# Shaping a nanobody against a bacterial metallo-endopeptidase

A tryptophan, with the largest side chain a protein can offer, sits on one of the helices of this binding site. It shares the surface with a phenylalanine, an isoleucine and a leucine, along with several charged residues. The target is an ImmA/IrrE family metallo-endopeptidase from Corynebacterium argentoratense, and the binder is a nanobody of 114 residues.

Target sequence: MVPRMKRVGVMTTISSPELEAAAQDLGVRIISHTGGRRGYYDEKTRTISLRTDLEGRYYRCTLAHELGHAIFGHDRCNDAHYERKADEWAAGILISASAYQFEETVHGPNRSIIAYNLDVTEHMLSVWLDIVQRKGLLPVV

Starting nanobody: QVQLVESGGGLVQAEGSLRLSCLVSGDVFSTASLGWYRQAPGKQREFVARINDEGSTNYADSVRGRFTISKDNSKKTLYLQMGSLQPEDTAVYYCRLIEQLRYWGQGTQVTVSS

A model of the two together, with the target as the first chain:
């Protein structure tokens, strides 16, 4: 039996290769490092560094988060406002409201399953859900 | 949809000056991160300058000290003041709402002659 799925989320979400291309288009270099934090962004050099062990959704979410810092020109580390803004921007480009609604309809409000199927971390899904709840709005088709 | 319309390009002699303008439609101008990019023939698109929503600026090393990015919120217009132009600055220049990763404007041609 073929699942009844709308192809809504595929057209609106951004892939890791697309994020890498966006960084290049914005003049942002991507390099790697071992150990320590998953990622960081240096505004002076316009460089994102990602930890070498990141795979799948962790790579995707970390890259999107650091690209958020680059988009907004964040020039200070350990700034809670900058971290939240980067997270919220990343959540908005990684998660489609229609794709979330489809997954919730099929699987219920199971964050682990939904995050996996949306190819994001549970943290990133939580960021997205907090945005939706603060605005008092669930996605409508 | 936000639209961006670049203007102000043209032919200019080396060491000359030119000011590019970018009119941004919509209500997002004052809170947006905005930038200028350029693409020379046969080359990849490259970053030129960015101004964020707090007014902080950043420039590519190749233009630092010669170009100035600015914006006028009342006119919803982004500017690039280009000075000390060199033939290497010849390119199509694009303004951009950087937060929207997939949108590019049509660009304006700048040609710097020797």
């Amino acid at each position: 039996m073929v699942p009844r799925m709308k192809r809504v989320g595929v057209m609106t979400t951004i892939s890791s290769p697309e994020l890498e291309a966006a960084a290049q288009d914005l003049g942002v270099r991507i390099i790697s490092h071992t150990g320590g934090r998953r990622g960081y962004y240096d505004e002076k050099t316009r460089t994102i560094s990602l930890r070498t062990d990141l795979e799948g959704r962790y790579y995707r979410c970390t890259l999107a988060h650091e690209l958020g810092h680059a988009i907004f020109g964040h020039d200070r580390c350990n700034d809670a406002h900058y971290e939240r803004k980067a997270d919220e921007w990343a959540a908005g480009i990684l998660i489609s409201a229609s794709a979330y609604q489809f997954e919730e309809t099929v699987h219920g409000p199971n964050r682990s399953i939904i995050a996996y199927n949306l190819d994001v971390t549970e943290h990133m899904l939580s960021v997205w859900l907090d945005i939706v709840q603060r605005k008092g709005l669930l996605p409508v088709v | 949809q936000v639209q961006l319309v670049e203007s102000g390009g043209g032919l200019v002699q080396a060491e000359g000056s030119l000011r590019l303008s970018c009119l941004v439609s919509g209500d997002v101008f004052s809170t947006a991160s905005l930038g200028w990019y350029r693409q020379a023939p046969g080359k990849q698109r490259e970053f030129v300058a960015r101004i964020n929503d707090e007014g902080s600026t950043n420039y590519a090393d190749s233009v630092r000290g010669r170009f100035t990015i600015s914006k006028d919120n009342s006119k919803k217009t982004l500017y690039l003041q280009m000075g000390s132009l060199q033939p290497e600055d010849t390119a199509v220049y694009y303004c951009r709402l950087i937060e929207q990763l997939r949108y590019w404007g049509q660009g304006t041609q700048v040609t710097v002659s020797s």

Nothing here was measured: both the structures and the effects on binding come from computer prediction. Residues are numbered sequentially along each chain, without an antibody numbering scheme. Each trial makes one change to the reference, the best nanobody so far. CDR1, CDR2 and CDR3 are its binding loops.

## Trial 1: Arg50Lys

Arg50, in CDR2, forms a salt bridge with the target's Glu43 while sitting near the like charge of its Arg46. With lysine here, the nanobody is expected to be a much weaker binder. The complex has no reliable placement, so the contacts cannot say why. Keeping the positive charge is not sufficient in this design.

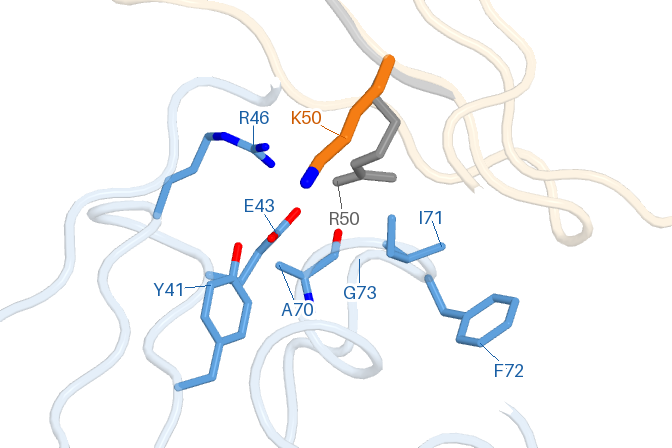
Arg50Lys overlaid on the reference pose near the target's Glu43 and Arg46, with the old side chain gray, the new one orange and target residues blue. Dashes in these pictures mark polar contacts in a single prediction; some don't hold up in repeat predictions, and the text doesn't count them.

## Trial 2: Arg50His

Histidine replaces the same arginine, the partner of the target's Glu43. Predicted binding is about the same, and the reference stays. His50 hydrogen-bonds to Glu43, while the nanobody's Arg102 loses its salt bridge to the target's Glu18. A full positive charge at position 50 appears to be optional.

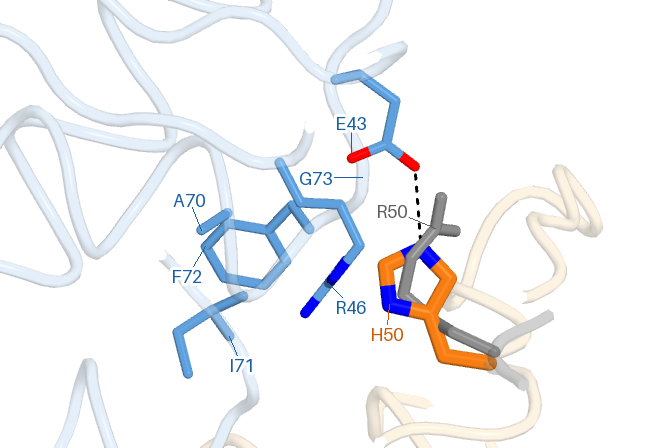
Arg50His with the target's Glu43 and Arg46.

## Trial 3: Leu101Thr

Leu101, in CDR3, rests against the target's Ala22 and Trp89. Threonine is predicted to impair binding severely, and the nanobody no longer docks with any certainty. A shorter, partly polar side chain probably cannot cover this hydrophobic patch.

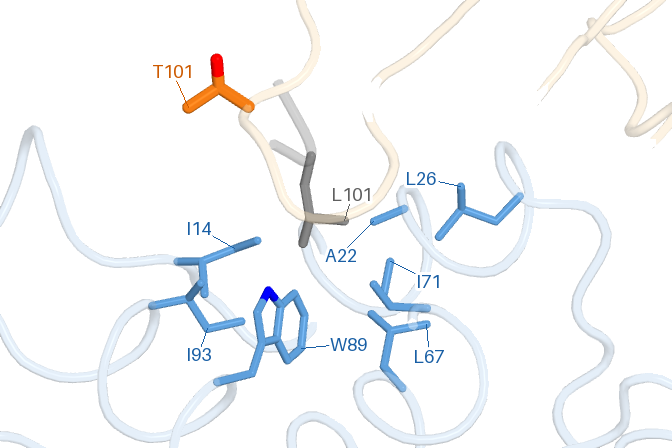
Leu101Thr overlaid on the reference pose, near the target's Ala22 and Trp89.

## Trial 4: Glu99Gln

Glu99, in CDR3, lies against the target's Ile71 and Phe72, and its backbone hydrogen-bonds to Trp89. The glutamine variant comes out far ahead in the prediction and becomes the reference.

Gln99 keeps the Phe72 contact and the backbone bond. The nanobody's Ser33 gains contact with Phe72, while its Gln44, Arg102 and Trp104 give up contacts elsewhere. The likely benefit is that a neutral amide of similar shape costs less than a carboxylate to bury beside hydrophobic residues.

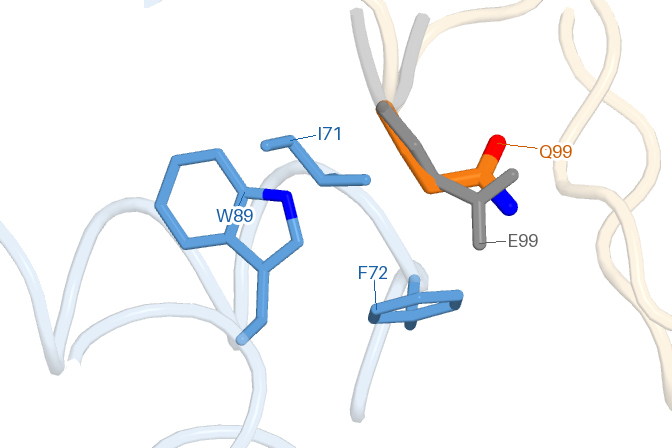
Glu99Gln beside the target's Ile71, Phe72 and Trp89.

## Trial 5: Leu101Pro

Proline takes the place of the leucine that touches the target's Ala22 and Trp89. The change is computed to be strongly unfavorable and leaves the binding position uncertain. Proline lacks leucine's reach and also constrains the backbone, and either could matter.

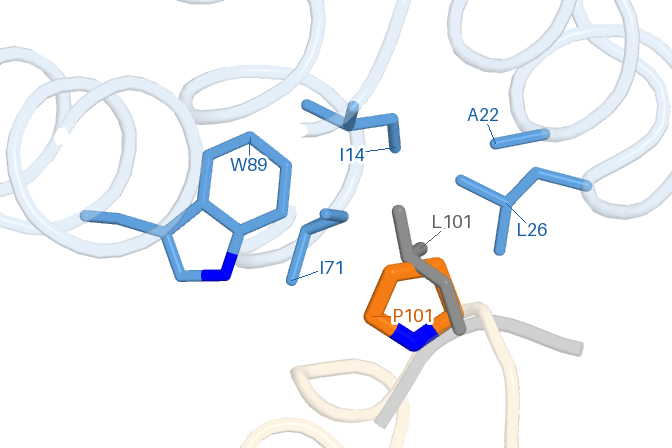
Leu101Pro near the target's Ala22 and Trp89.

## Trial 6: Asp53Gly

Asp53, in CDR2, makes a salt bridge with the target's Lys85. Glycine is expected to hurt a great deal. It holds no lasting contact, and the neighboring Asn52 stops packing against the target's Phe72. The charge pair may help hold this loop in place.

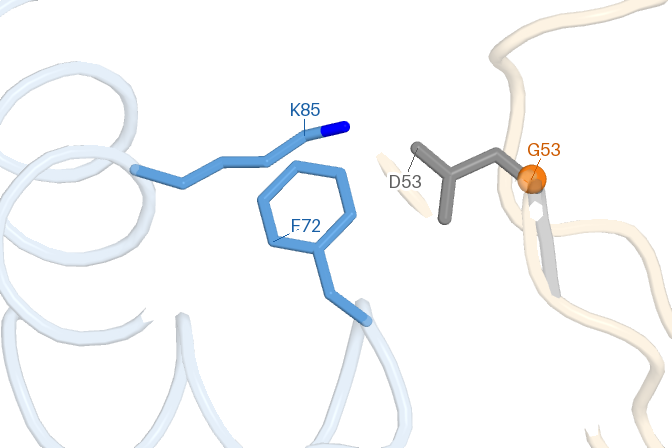
Asp53Gly with the target's Phe72 and Lys85.

## Trial 7: Gln99Leu

Gln99 touches the target's Phe72 and bonds to Trp89 through its backbone. With leucine, the design falls far behind in the prediction, and no dependable complex emerges. Removing charge is evidently not all that counts here: glutamine's slender shape or polar tip may matter too.

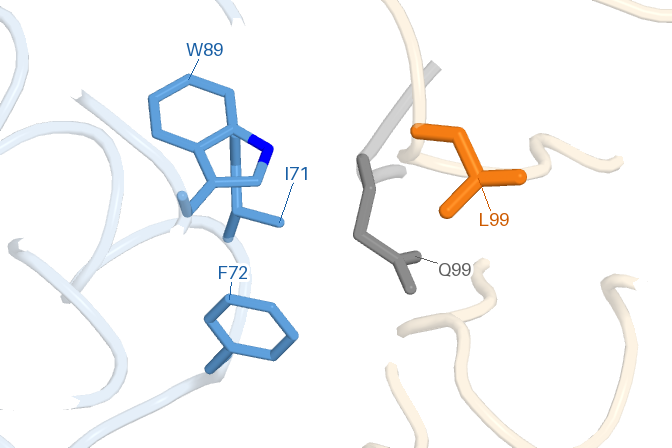
Gln99Leu among the target's Ile71, Phe72 and Trp89.

## Trial 8: Arg96Met

Arg96, at the base of CDR3, only grazes the target's Asp25 and Leu26. Methionine is predicted to impair binding. It settles against Leu26, but the nanobody shifts, and despite new contacts elsewhere, its residues 98 and 99 lose their packing on Leu26 and Phe72, respectively. Arginine may help set the binding orientation even with so little direct contact.

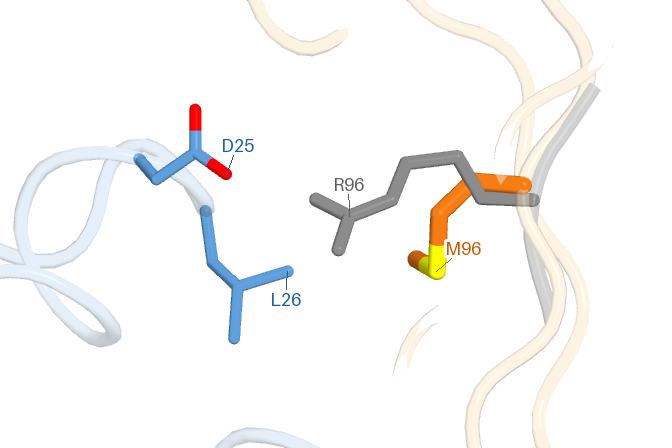
Arg96Met next to the target's Asp25 and Leu26.

## Trial 9: Leu101Ala

Alanine trims Leu101, which meets the target's Ala22 and Trp89, to a methyl group. The result is expected to be a far weaker binder, with no trustworthy placement. Together with threonine and proline, this suggests that the patch needs a hydrophobic side chain with leucine's reach.

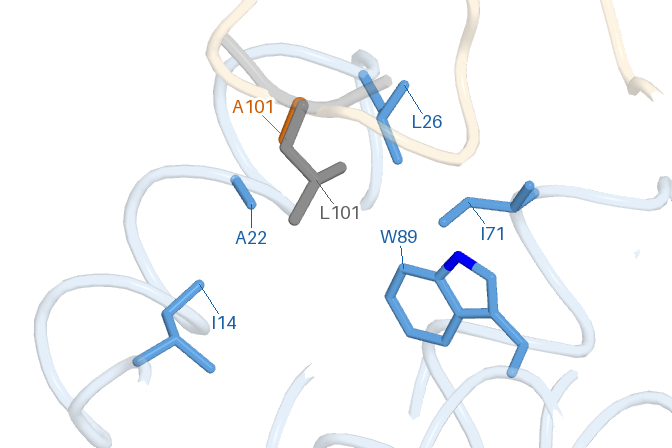
Leu101Ala near the target's Ala22 and Trp89.

## Trial 10: Ile98Leu

Ile98, in CDR3, contacts the target's Leu26 and Ile71. Leucine is predicted to improve binding, and this design, which also carries Gln99, becomes the reference.

Leu98 touches the same residues. Elsewhere, the nanobody's Glu54 moves its hydrogen bond from the target's Tyr82 to His81, and Gln99 loses its backbone bond to Trp89. These contacts do not clearly explain the gain, though branching one carbon farther from the backbone may give a better fit.

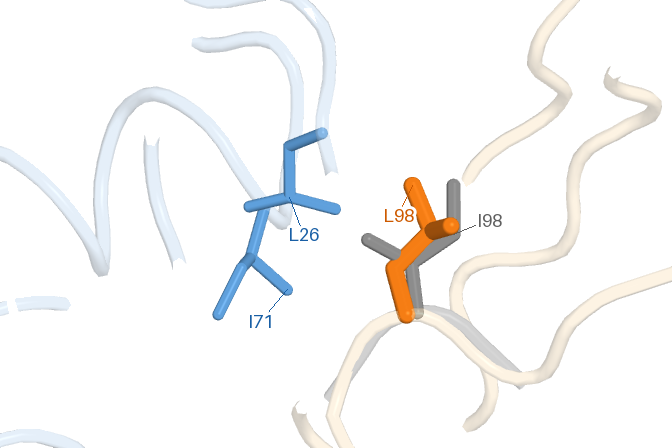
Ile98Leu against the target's Leu26 and Ile71.

## Trial 11: Asp53Gln

Glutamine replaces the aspartate paired with the target's Lys85. This variant comes out behind in the prediction. Gln53 still hydrogen-bonds to Lys85, but the nanobody's Asn52 and Leu98 lose their packing on Phe72 and Ile71, respectively. A neutral hydrogen bond seems only a partial substitute for the salt bridge.

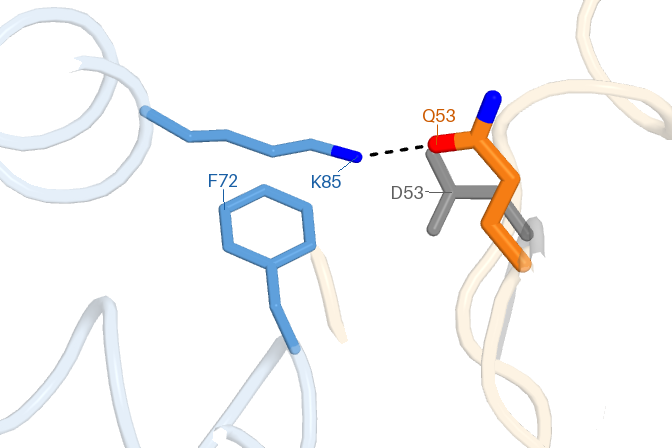
Asp53Gln with the target's Phe72 and Lys85.

## Trial 12: Arg50Lys

In the current reference, Arg50 pairs with the target's Glu43, lies near Arg46 and touches Gly73. This time lysine is computed to be roughly neutral, and arginine stays.

Lys50 keeps the salt bridge and hydrogen-bonds to the target's Tyr41 and the backbone of Ala70, while the nanobody's Ser33 and Asn52 lose packing on Phe72. The contrast with trial 1 suggests that Gln99 and Leu98, separately or together, make the interface more forgiving.

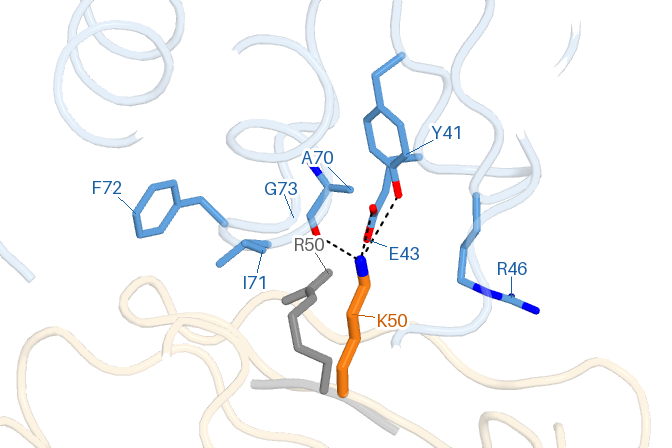
Arg50Lys with the target's Tyr41, Glu43, Arg46 and Ala70.

## Trial 13: Ser33Trp

Ser33, in CDR1, hydrogen-bonds to the backbone of the target's Ile71 and nestles against Ile71 and Phe72. Tryptophan is expected to hurt badly, and the prediction cannot settle on a complex. There is probably no room for its rings, and serine's hydroxyl is lost as well.

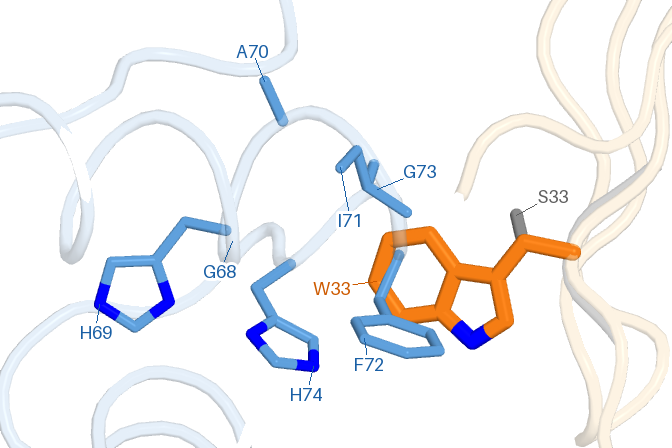
Ser33Trp overlaid on the reference pose, near the target's Ile71 and Phe72.

## Trial 14: Arg102Tyr

Arg102, in CDR3, runs along the target's Ala21, Ala22 and Asp25, forming a salt bridge with Asp25. Tyrosine leaves predicted binding essentially unchanged and is not kept.

Tyr102 contacts Ala22 and Asp25 and hydrogen-bonds to the Ala22 backbone. The nanobody's Arg96 takes over the salt bridge, while Leu98 loses its packing on the target. The gains and losses may simply cancel.

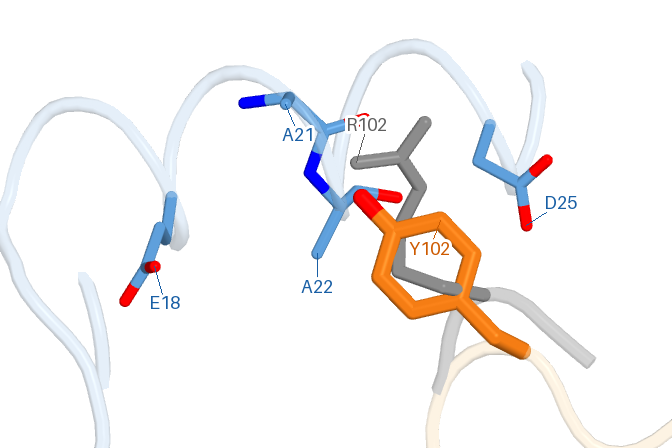
Arg102Tyr alongside the target's Ala21, Ala22 and Asp25.

## Trial 15: Gln99Tyr

Gln99 now lies against both Ile71 and Phe72 of the target. Tyrosine is computed to be highly unfavorable. It merely brushes Ile71 and Trp89, the nanobody shifts, and its Asn52 loses hold of Phe72. As with leucine, a side chain broader than glutamine seems to fit poorly.

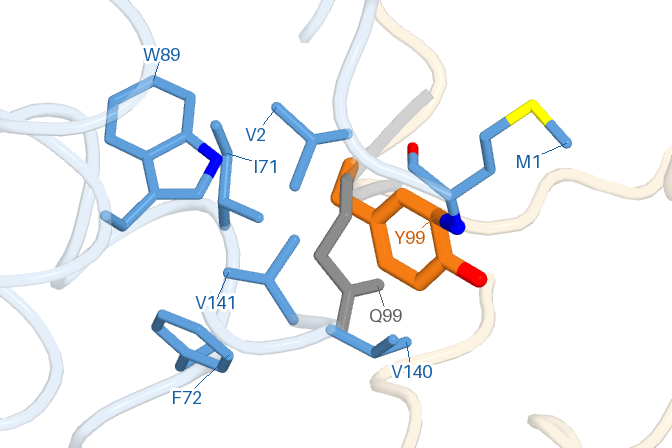
Gln99Tyr near the target's Ile71, Phe72 and Trp89.

## Trial 16: Arg50Tyr

Tyrosine replaces Arg50, which sits by the target's Glu43, Arg46 and Gly73. The variant is expected to be a much weaker binder. Yet Tyr50 hydrogen-bonds to Glu43 and Arg46 and packs against Arg46 and Gly73, so its contacts offer no clear explanation. Since histidine was tolerated in the starting design, the larger ring is a likelier cause than lost charge alone.

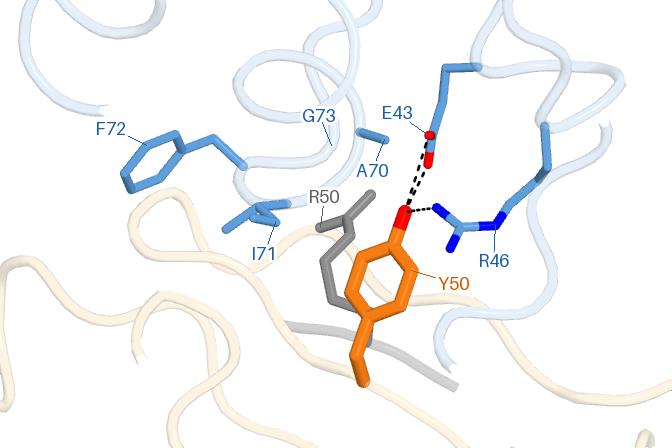
Arg50Tyr with the target's Glu43, Arg46 and Gly73.

## Trial 17: Asp53Val

Valine replaces Asp53, the partner of the target's Lys85. The change is predicted to impair binding sharply. Val53 makes no persistent contact, and the nanobody's Asn52 again loses its packing on Phe72. Like glycine, valine has no polar side chain to offer the lysine, which may be why both cost more than glutamine.

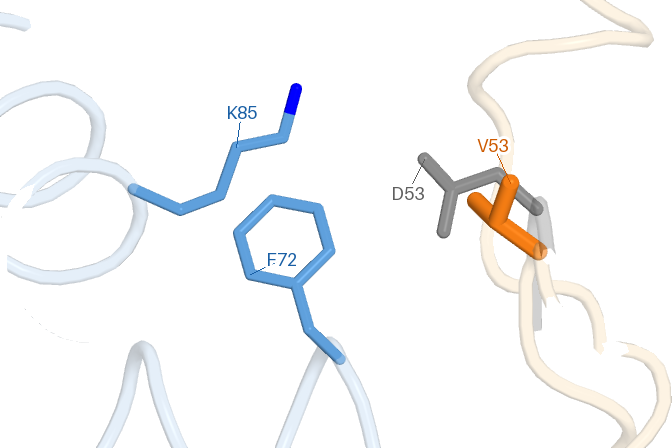
Asp53Val with the target's Phe72 and Lys85.

## What this target wants

The best design is the one from trial 10, carrying Glu99Gln and Ile98Leu. It is expected to be a much stronger binder than the starting nanobody, and its interface is predicted with confidence.

Final nanobody: QVQLVESGGGLVQAEGSLRLSCLVSGDVFSTASLGWYRQAPGKQREFVARINDEGSTNYADSVRGRFTISKDNSKKTLYLQMGSLQPEDTAVYYCRLLQQLRYWGQGTQVTVSS

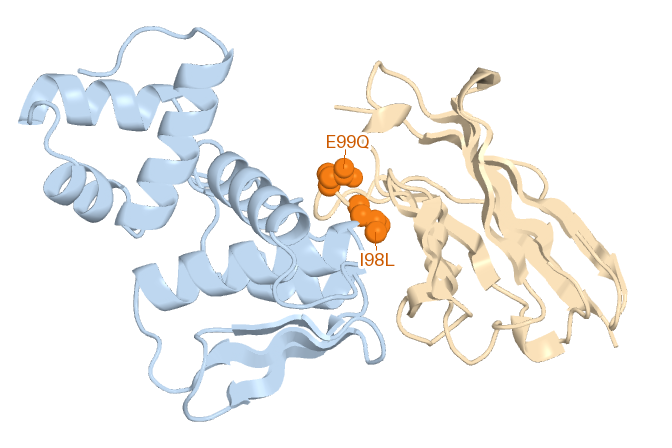
The final complex, with the target pale blue, the nanobody pale orange and the side chains changed from the start shown as orange spheres.

The predictions favor a closely fitted CDR3 over the target's hydrophobic patch: leucine at nanobody position 98 against Leu26 and Ile71, neutral glutamine at 99 against Ile71 and Phe72, and leucine at 101 against Ala22 and Trp89. Around that patch, they favor aspartate at 53 to pair with the target's Lys85, a small serine at 33 beside the Ile71 backbone, and arginine over methionine at 96.

Other positions allow some latitude. Position 50 suits a polar partner for the target's Glu43, with arginine, histidine or, in the improved design, lysine performing similarly. Position 102 accepts arginine or tyrosine.

The predictions argue against shortening Leu101, removing the charge of Asp53, placing glutamate or leucine at 99, and putting large aromatic rings at 33, 50 or 99.